Engineer: The target is a tetratricopeptide repeat protein: MLTQESTKLQAFAMEMKKGFDLLQEGQYEEALRALKPFIELMRQGGAPHIRLFVSYGIAQFRTGDMEGFLETYGAVKEMKTKNDEEERLKSNLDQLFETLMSELEKEQDHP

The starting antibody Fv, numbered sequentially along its heavy (H:) and light (L:) chains, is: VH: QVQLQESGPGLVKPSETLSLTCTVSGFSVRLHLWHWVRQAPGKGLEWLGVILQTYFEKYNTPFTSRLTISVDTSKNQFSLKLSSVTAADTAVYYCARLVTRRPSHWGQGTLVTVSS VL: EIVLTQSPDFQSVTPKEKVTITCRASQSVGSNLHWYQQKPDQSPKLLIKHASTLESGIPSRFSGSGSGTDFTLTINSLEAEDAATYYCQQSKSKPLTFGQGTKLEIK

Here is the predicted structure of the unmutated complex.
């Protein structure tokens, strides 16, 4: 039987995983809502979490929140990576940033 | 109807800071790349830098220690500060929106003279 | 940094003649090369984008060609209003750079 504190930690981890799963399923608006409380918590505590922030940034980009994406990307760039997996996660945002910069340099007309 | 207009002092003393503002009308400064370019009298065009609000900035190499570009979204303006100026910084300064799918927009330019 | 070298620096030309201005890049810029016209006391004006695409509102006597490192701006029948300084500019990499300029005058 799990303790009260252990049960709270498992619920916390399960709620964060729900946000990651929503993102992987392409439910970007839902992923934003699920991940936002964790983003706010990690920012307040100064605790870097590369997978969380990368996931949130992807969802921001996909839902058209470009200023939010840019803010999240700035935070991720300051995070130190521990291994090749974390470097690969950061590179996902690098690619989205380059896409955004390329589009800003072109400036499209929309009828 | 997009218009860019430079403003600031036309005379700056050596060693002081050159400060210019570009006011943008008919278009938001948000989520766009904004450039500063200068031209010394009788000389060619020199790119100074680009800014995307608080998220991205890049300065031409000779200016990285002296140049700051910033955006004020509440006033729909972006600005240039160039510290420790000398006579070599005497130029016409242009603000610009350099894009390839629509006409680029340039301010009319403002002459800044660095002189005792 | 990509250096752009224009040729010639100066040319005096009779109206209705063909004018050719070249721009050479110190390393490949692909098609990321643009041409500007600047008249005295005016801001630069974009003429040609991406080496060969004519900007909207620019007369068809202007054309551009080239890719990689060697580019040409051509004015097929010069008019008096074309007296100006012409600059190439690359957007392949930052810092953005301009050629030194080519001044055209009318004889």
């Amino acid at each position: 039987m799990l303790t009260q504190e252990s049960t709270k930690l498992q619920a916390f981890a399960m709620e964060m995983k729900k946000g990651f799963d929503l993102l992987q399923e392409g439910q970007y608006e839902e992923a934003l809502r699920a991940l936002k409380p964790f983003i706010e918590l990690m920012r307040q505590g100064g605790a870097p979490h590369i997978r969380l922030f990368v996931s949130y940034g992807i969802a921001q980009f996909r839902t058209g929140d470009m200023e939010g994406f840019l803010e999240t990307y700035g935070a991720v760039k300051e995070m130190k990576t521990k291994n090749d997996e974390e470097e690969r996660l950061k590179s996902n945002l690098d690619q989205l940033f380059e896409t955004l910069m390329s589009e800003l340099e072109k400036e499209q007309d929309h009828p | 109807q997009v218009q860019l207009q430079e403003s600031g002092p036309g005379l700056v003393k050596p060693s002081e800071t050159l400060s210019l503002t570009c006011t943008v009308s008919g278009f938001s400064v948000r989520l766009h790349l904004w450039h500063w370019v200068r031209q010394a009298p009788g000389k060619g065009l020199e790119w100074l830098g680009v800014i995307l609000q608080t998220y991205f900035e890049k300065y031409n190499t000779p200016f990285t220690s002296r140049l700051t570009i910033s955006v004020d979204t509440s006033k729909n303006q972006f600005s240039l500060k160039l510290s420790s100026v000398t006579a070599a910084d005497t130029a016409v300064y242009y603000c610009a929106r350099l894009v390839t799918r629509r006409p680029s927009h340039w301010g009319q330019g403002t002459l800044v003279t660095v002189s005792s | 940094e990509i250096v752009l070298t224009q040729s010639p620096d100066f040319q005096s030309v009779t109206p209705k003649e063909k004018v050719t201005i070249t721009c050479r890049a110190s390393q490949s810029v692909g098609s990321n090369l643009h041409w500007y016209q600047q008249k005295p006391d005016q801001s630069p004006k974009l003429l040609i984008k991406h080496a060969s695409t004519l900007e909207s509102g620019i007369p068809s006597r202007f054309s551009g060609s080239g890719s990689g490192t060697d580019f040409t701006l051509t004015i097929n029948s010069l008019e008096a209003e074309d007296a100006a300084t012409y600059y190439c500019q690359q957007s392949k990499s930052k810092p953005l750079t301009f050629g030194q300029g080519t001044k055209l005058e009318i004889k």

Analyst: Nothing here has been made or tested; all structures and binding effects are predictions.

Engineer: What is the expected effect of H:L33D with H:F56R?

Analyst: They are expected to weaken binding greatly. H:Leu33 rests against target Met101, Leu104 and Glu105, and H:Phe56 against Met101. The mutant has no reliable placement, plausibly because this largely greasy patch cannot compensate buried charges.

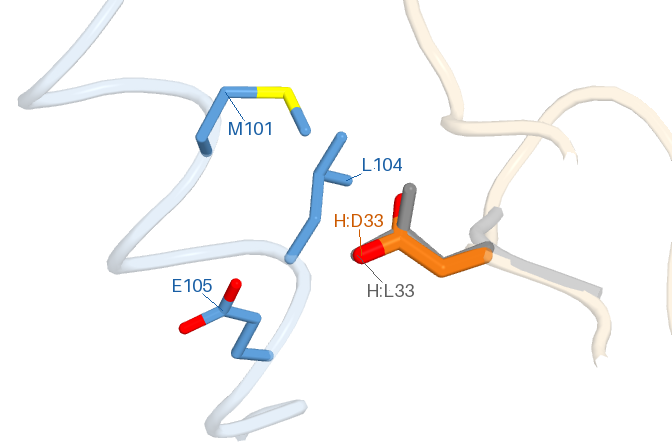
H:L33D is overlaid on the parent's pose near target Met101, Leu104 and Glu105, with the old side chain gray, the new orange and the target blue. Here and below, any dashes link polar atoms that lie close in one sampled model; only those that persist from model to model count as bonds in the text.

Engineer: Does H:Y55K with H:R102K help, hurt or do neither?

Analyst: It hurts badly in the prediction, leaving no dependable pose. H:Tyr55 lies across target Glu67, Leu70 and Glu71, while H:Arg102 has no stable contact. Lysine's charge may be a poor substitute for a broad ring, though the changes aren't separated.

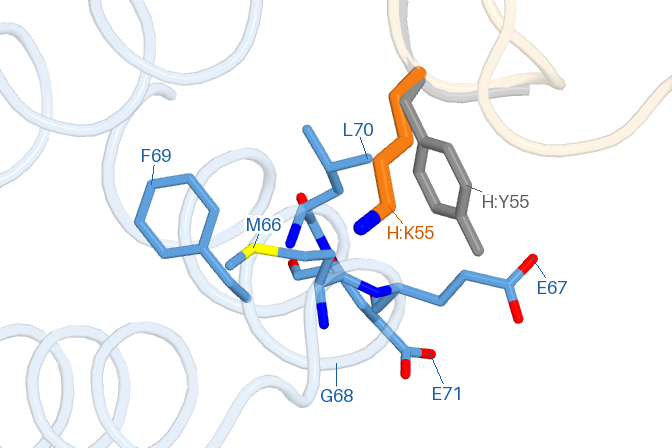
H:Y55K is overlaid near target Glu67, Leu70 and Glu71.

Engineer: How does H:Q53H with H:R102Q fare against the parent sequence?

Analyst: It is predicted to fare far worse. H:Gln53 hydrogen-bonds to target Glu67, whereas H:Arg102 has no regular partner. That points toward position 53, but the mutant's pose is too uncertain to interpret.

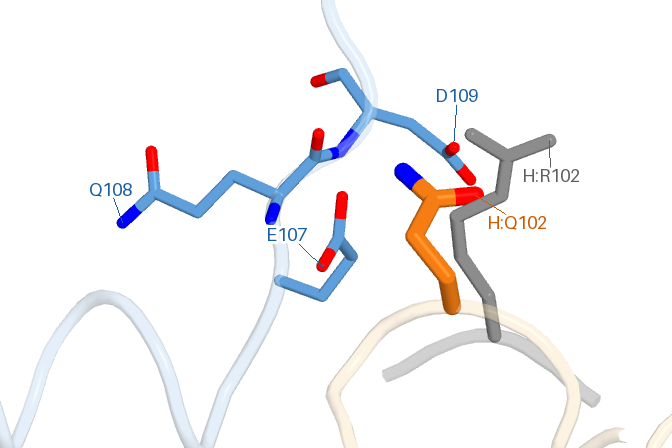
H:R102Q is overlaid near target Glu107, Gln108 and Asp109.

Engineer: If built, would H:L31S with H:Y55N beat the parent sequence?

Analyst: Probably not; it is expected to fall far short. H:Leu31 covers target Met66 and Glu67, beside the stretch under H:Tyr55. No credible pose emerges, perhaps because small polar residues offer this helix too little surface.

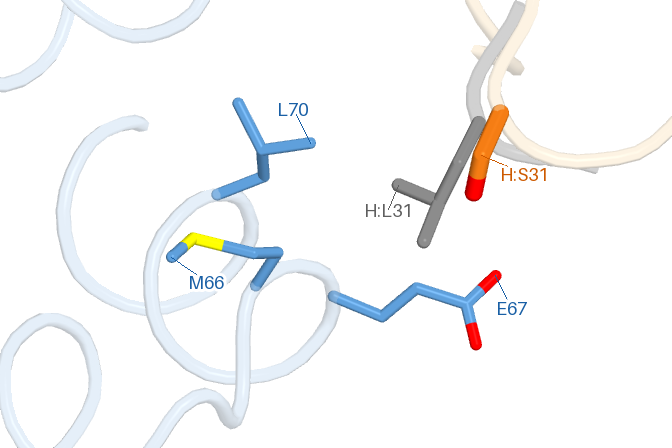
H:L31S is overlaid near target Met66, Glu67 and Leu70.

Engineer: What should H:F56W with H:R97Y do to binding?

Analyst: They are expected to enhance it, and both enter the parent sequence. In CDR-H2, H:Trp56 keeps phenylalanine's contact with target Met101 and also reaches target Phe97, so the larger ring may cover that hydrophobic patch better. Neither H:Arg97 nor H:Tyr97 makes a lasting contact here, but the credit cannot be divided.

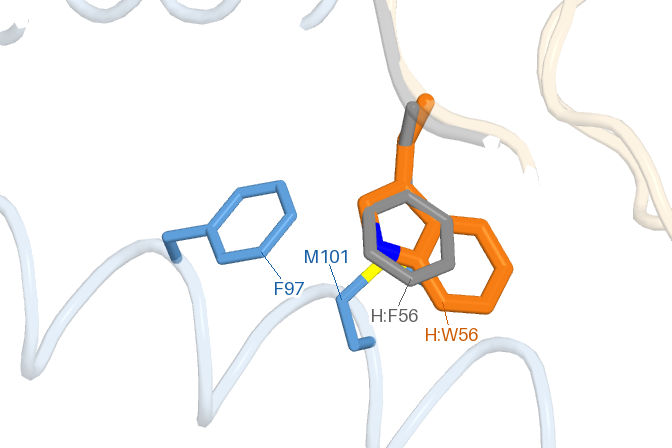
H:F56W is shown with target Phe97 and Met101.

Engineer: Rate H:L52I with H:R102K: helpful, harmful or neutral?

Analyst: Very harmful, as modelled, with no trustworthy placement. H:Leu52 sits against target Leu70 and Leu104, and H:Arg102 now grazes target Glu107. Isoleucine branches nearer the backbone and may fit those leucines poorly, although the lysine could contribute.

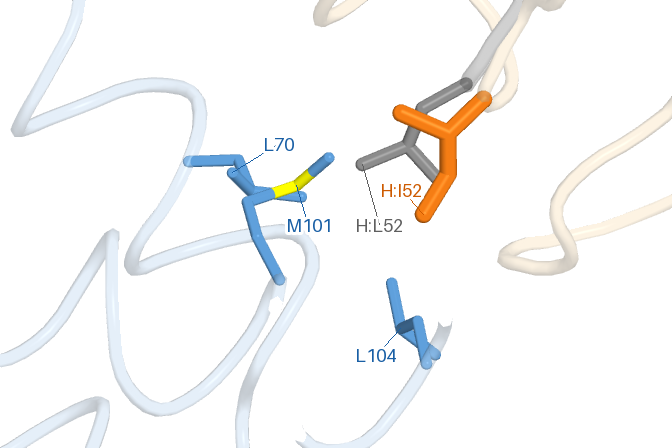
H:L52I is overlaid near target Leu70, Met101 and Leu104.

Engineer: How does H:H32K compare with the parent sequence?

Analyst: It fares better in the prediction and is kept. In CDR-H1, H:His32 has no consistent contact, while lysine just reaches target Glu107. H:Arg101 gains a backbone hydrogen bond with target Lys106, and H:Leu33 regains its packing against target Met101. Positive charge probably suits this acidic loop, though so light a touch may not explain everything.

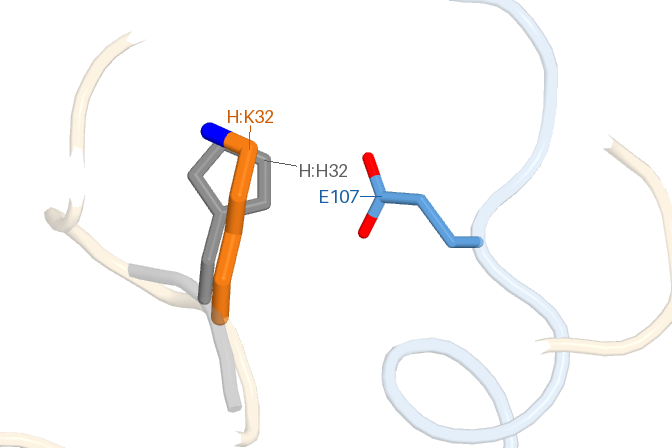
H:H32K is shown with target Glu107.

Engineer: Would a mutant with H:Y97R and H:T100E bind better?

Analyst: Probably not; the two are predicted to be about even, so the parent sequence stays. H:Tyr97 by now packs against and hydrogen-bonds to target Glu107. Arginine loses both contacts, and H:Val99 also leaves Glu107. Meanwhile H:Glu100 forms a backbone hydrogen bond with target Glu105, which threonine only brushes. Gain and loss may cancel.

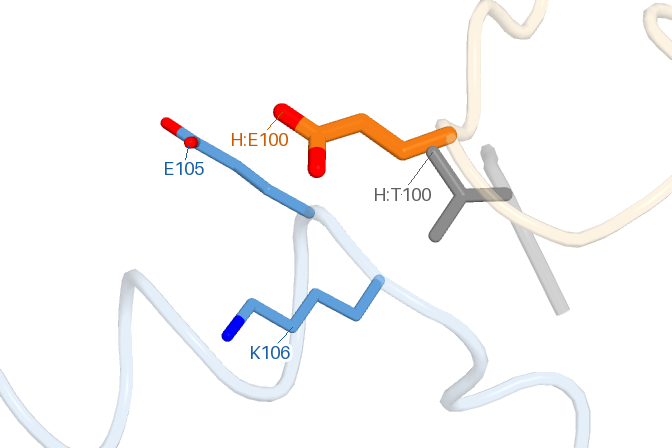
H:T100E is shown with target Glu105 and Lys106.

Engineer: What effect is expected from H:R30K with H:L31F?

Analyst: Much weaker predicted binding, in a shifted pose. The salt bridge from H:Arg30 to target Glu67 gives way to one from lysine to target Glu78. H:Phe31 meets target Tyr73, Gly74, Lys77 and Phe97 instead of Met66 and Glu67, and H:Gln53 and H:Tyr55 lose Glu67 too. The ring may be too bulky for leucine's site.

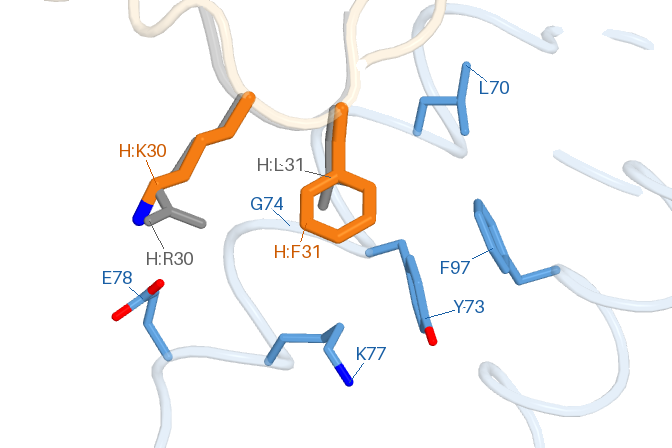
H:L31F and H:R30K appear near target Tyr73, Lys77, Glu78 and Phe97, with the old binder laid onto the new pose.

Engineer: Does H:W56F with H:V99A help or hurt, if either?

Analyst: It is computed to hurt. Phenylalanine still contacts target Phe97 and Met101, but alanine only skims target Glu105, where H:Val99 presses on Glu105 and Glu107. H:Tyr55 and H:Tyr97 also lose some packing. Reduced coverage seems to outweigh a new hydrogen bond from H:Thr100 to the backbone of target Lys106.

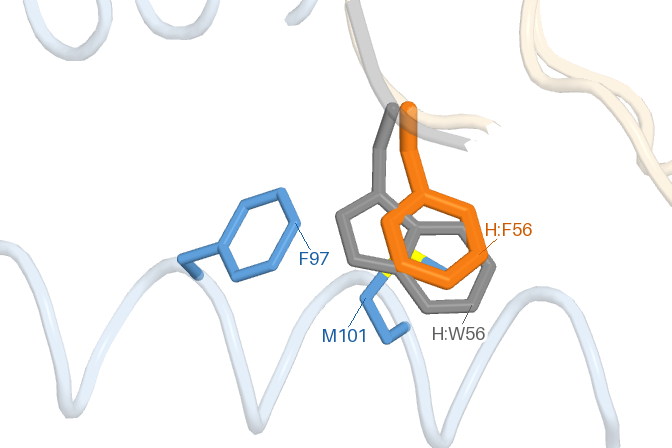
H:W56F is shown with target Phe97 and Met101.

Engineer: How does H:S104T fare?

Analyst: About equally in the prediction, and it isn't kept. Neither side chain engages the target from this CDR-H3 position. H:Tyr55 loses contact with target Glu67 at no apparent cost.

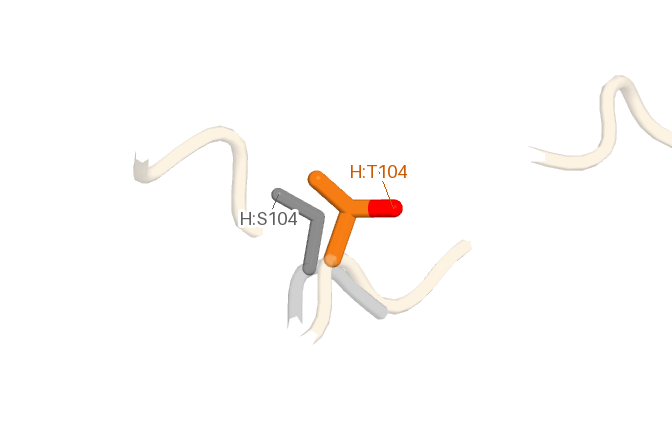
H:S104T is shown with no target residue close enough to draw.

Engineer: Would H:Q53H alone beat the parent sequence?

Analyst: Probably not; its predicted binding falls far short. Histidine retains the hydrogen bond to target Glu67 and adds packing there, so the contacts don't explain the drop. It does suggest this change could account for the earlier result with H:R102Q.

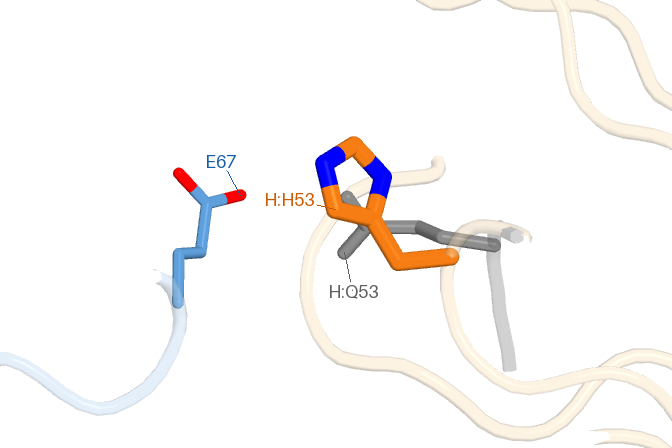
H:Q53H is shown with target Glu67.

Engineer: What is the expected effect of H:L31N with H:R101E?

Analyst: Binding is expected to diminish sharply, with no settled pose. H:Arg101 lies against target Lys106 and Gln108. Glutamate might relieve the repulsion with Lys106, but the surrounding target residues are mostly acidic. Asparagine also replaces a nonpolar partner for target Met66, so either change could be responsible.

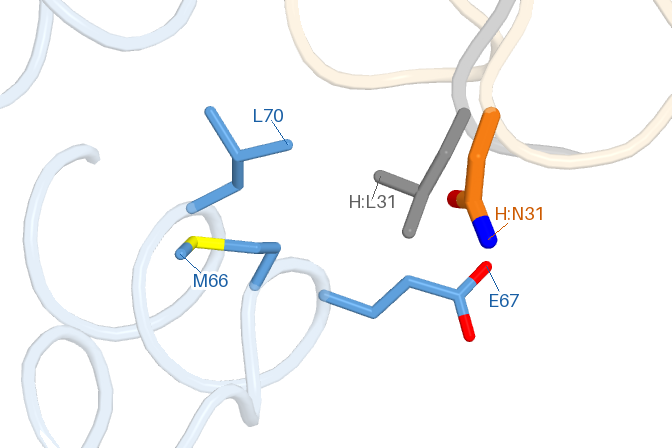
H:L31N is overlaid near target Met66, Glu67 and Leu70.

Engineer: How would you rate H:L33G with H:V99Y?

Analyst: It hurts severely in the prediction, and the placement is unresolved. Glycine removes the side chain covering target Met101, Leu104 and Glu105, while tyrosine may crowd valine's site against target Glu105 and Glu107.

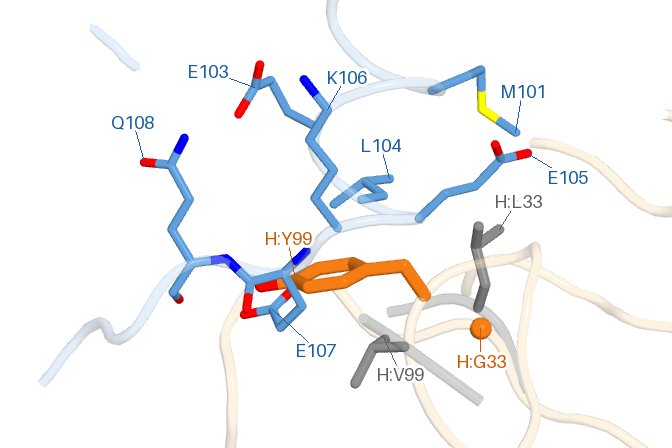
H:V99Y and H:L33G are overlaid near target Met101, Leu104, Glu105 and Glu107.

Engineer: How does H:T54K with H:T100E compare?

Analyst: It is predicted to fare better, and both changes join the parent sequence. H:Thr54 has no firm partner, whereas lysine forms a salt bridge with target Glu71. H:Tyr55 gains a hydrogen bond to Glu71 while leaving target Glu67. H:Glu100 turns threonine's faint contacts into a backbone bond with target Glu105 and packing against target Lys106, whose charge no longer sits close to that of H:Arg101. Better charge pairing is a plausible reason, but neither change is isolated.

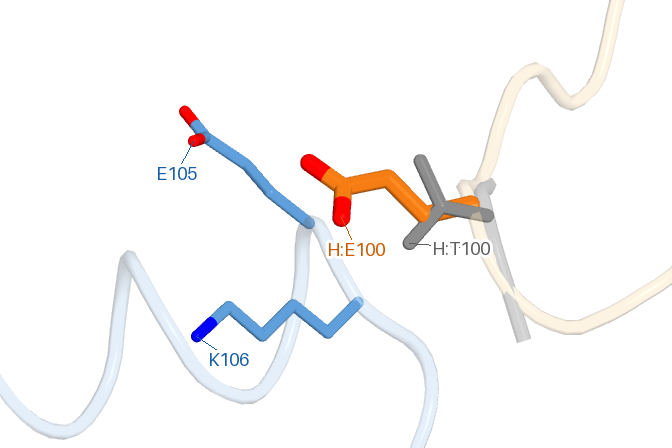
H:T100E is shown with target Glu105 and Lys106.

Engineer: If built, would H:K32S with H:Y97R outdo the parent sequence?

Analyst: Probably not; it is modelled far behind, without a convincing pose. The H:Tyr97 ring and its hydrogen bond to target Glu107 are removed. H:Lys32 has no persistent contact in this parent, though its charge may still matter near the acidic loop.

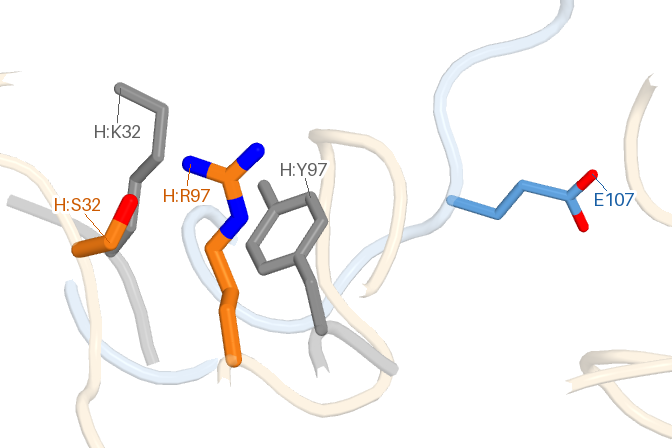
H:Y97R and H:K32S are shown with target Glu107.

Engineer: What should H:R30K with H:Y97R do?

Analyst: They are expected to diminish binding. H:Lys30 scarcely reaches target Glu67, losing arginine's salt bridge. H:Arg97 trades tyrosine's hold on target Glu107 for a salt bridge with target Asp109, and H:Glu100 hydrogen-bonds to target Gln108. These new loop contacts apparently don't repay the losses.

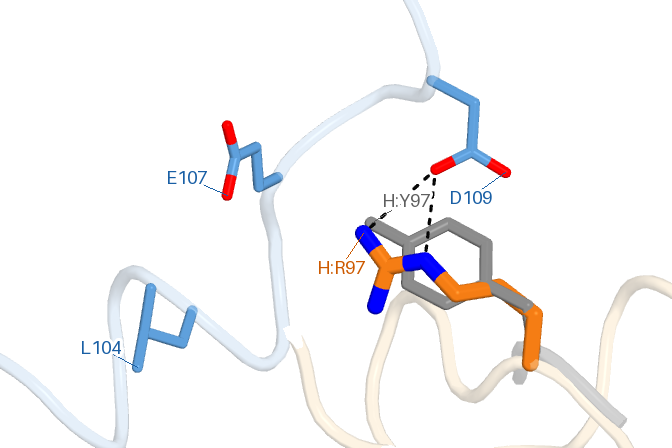
H:Y97R is shown with target Leu104, Glu107 and Asp109.

Engineer: Is H:F27Y helpful, harmful or neutral?

Analyst: About neutral, as computed, so the parent sequence stands. H:Phe27 grazes target Glu107; tyrosine hydrogen-bonds to it and to the backbone of target Gln108, and leans on target Asp109. H:Lys32 gains a salt bridge to Glu107, but H:Tyr97 loses its hydrogen bond there, H:Val99 its packing, and H:Tyr55 its bond to target Glu71. The contacts seem merely redistributed.

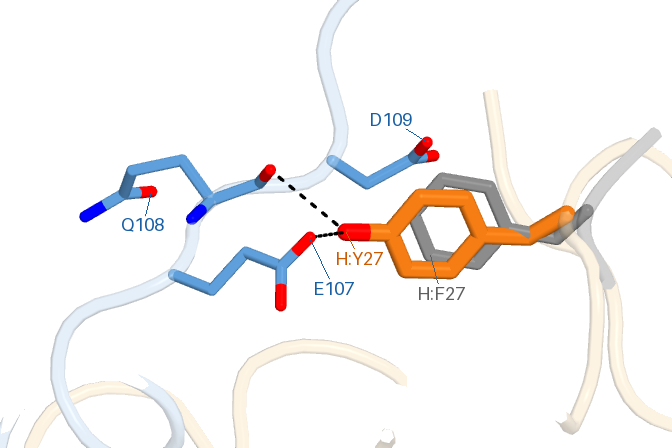
H:F27Y is shown with target Glu107, Gln108 and Asp109.

Engineer: Which design is best overall?

Analyst: The one carrying H:H32K, H:T54K, H:F56W, H:R97Y and H:T100E. It has a confidently modelled interface and is predicted to bind far better than the start: VH: QVQLQESGPGLVKPSETLSLTCTVSGFSVRLKLWHWVRQAPGKGLEWLGVILQKYWEKYNTPFTSRLTISVDTSKNQFSLKLSSVTAADTAVYYCAYLVERRPSHWGQGTLVTVSS VL: EIVLTQSPDFQSVTPKEKVTITCRASQSVGSNLHWYQQKPDQSPKLLIKHASTLESGIPSRFSGSGSGTDFTLTINSLEAEDAATYYCQQSKSKPLTFGQGTKLEIK

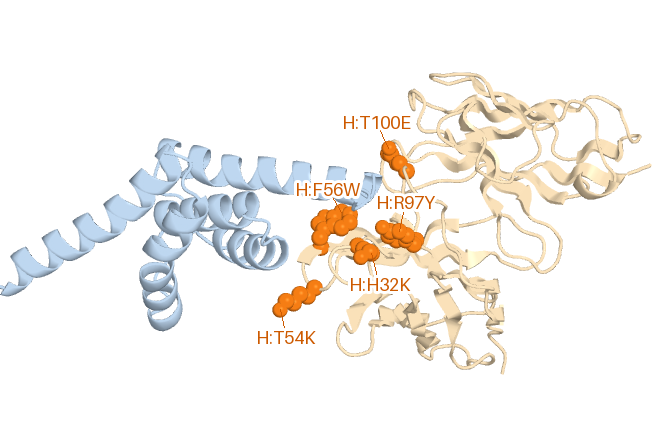
The final complex shows the target in pale blue and the binder in pale orange, with changed side chains as orange spheres.

Engineer: What does this target want from a binder?

Analyst: The predictions favor hydrophobic packing on its helices: H:Leu31 at target Met66, H:Leu33 and H:Leu52 around target Leu104, H:Tyr55 over target Leu70, and a large aromatic, H:Trp56, against target Phe97 and Met101.

Around that, they favor cations and hydrogen-bond donors for the target's glutamates: H:Arg30 and H:Gln53 for Glu67, H:Lys54 for Glu71, H:Tyr97 and H:Arg102 for Glu107 with H:Lys32 nearby, and the unvaried L:Lys94 for Glu105. In CDR-H3, H:Val99 rests against target Glu107, while H:Glu100 and H:Arg101 pair backbones with target Glu105 and Lys106.

They disfavor H:Q53H and, on evidence from paired changes only, small or charged replacements for the packing residues, extra bulk at H:Leu31 or H:Val99, and even conservative swaps at H:Arg30 or H:Leu52.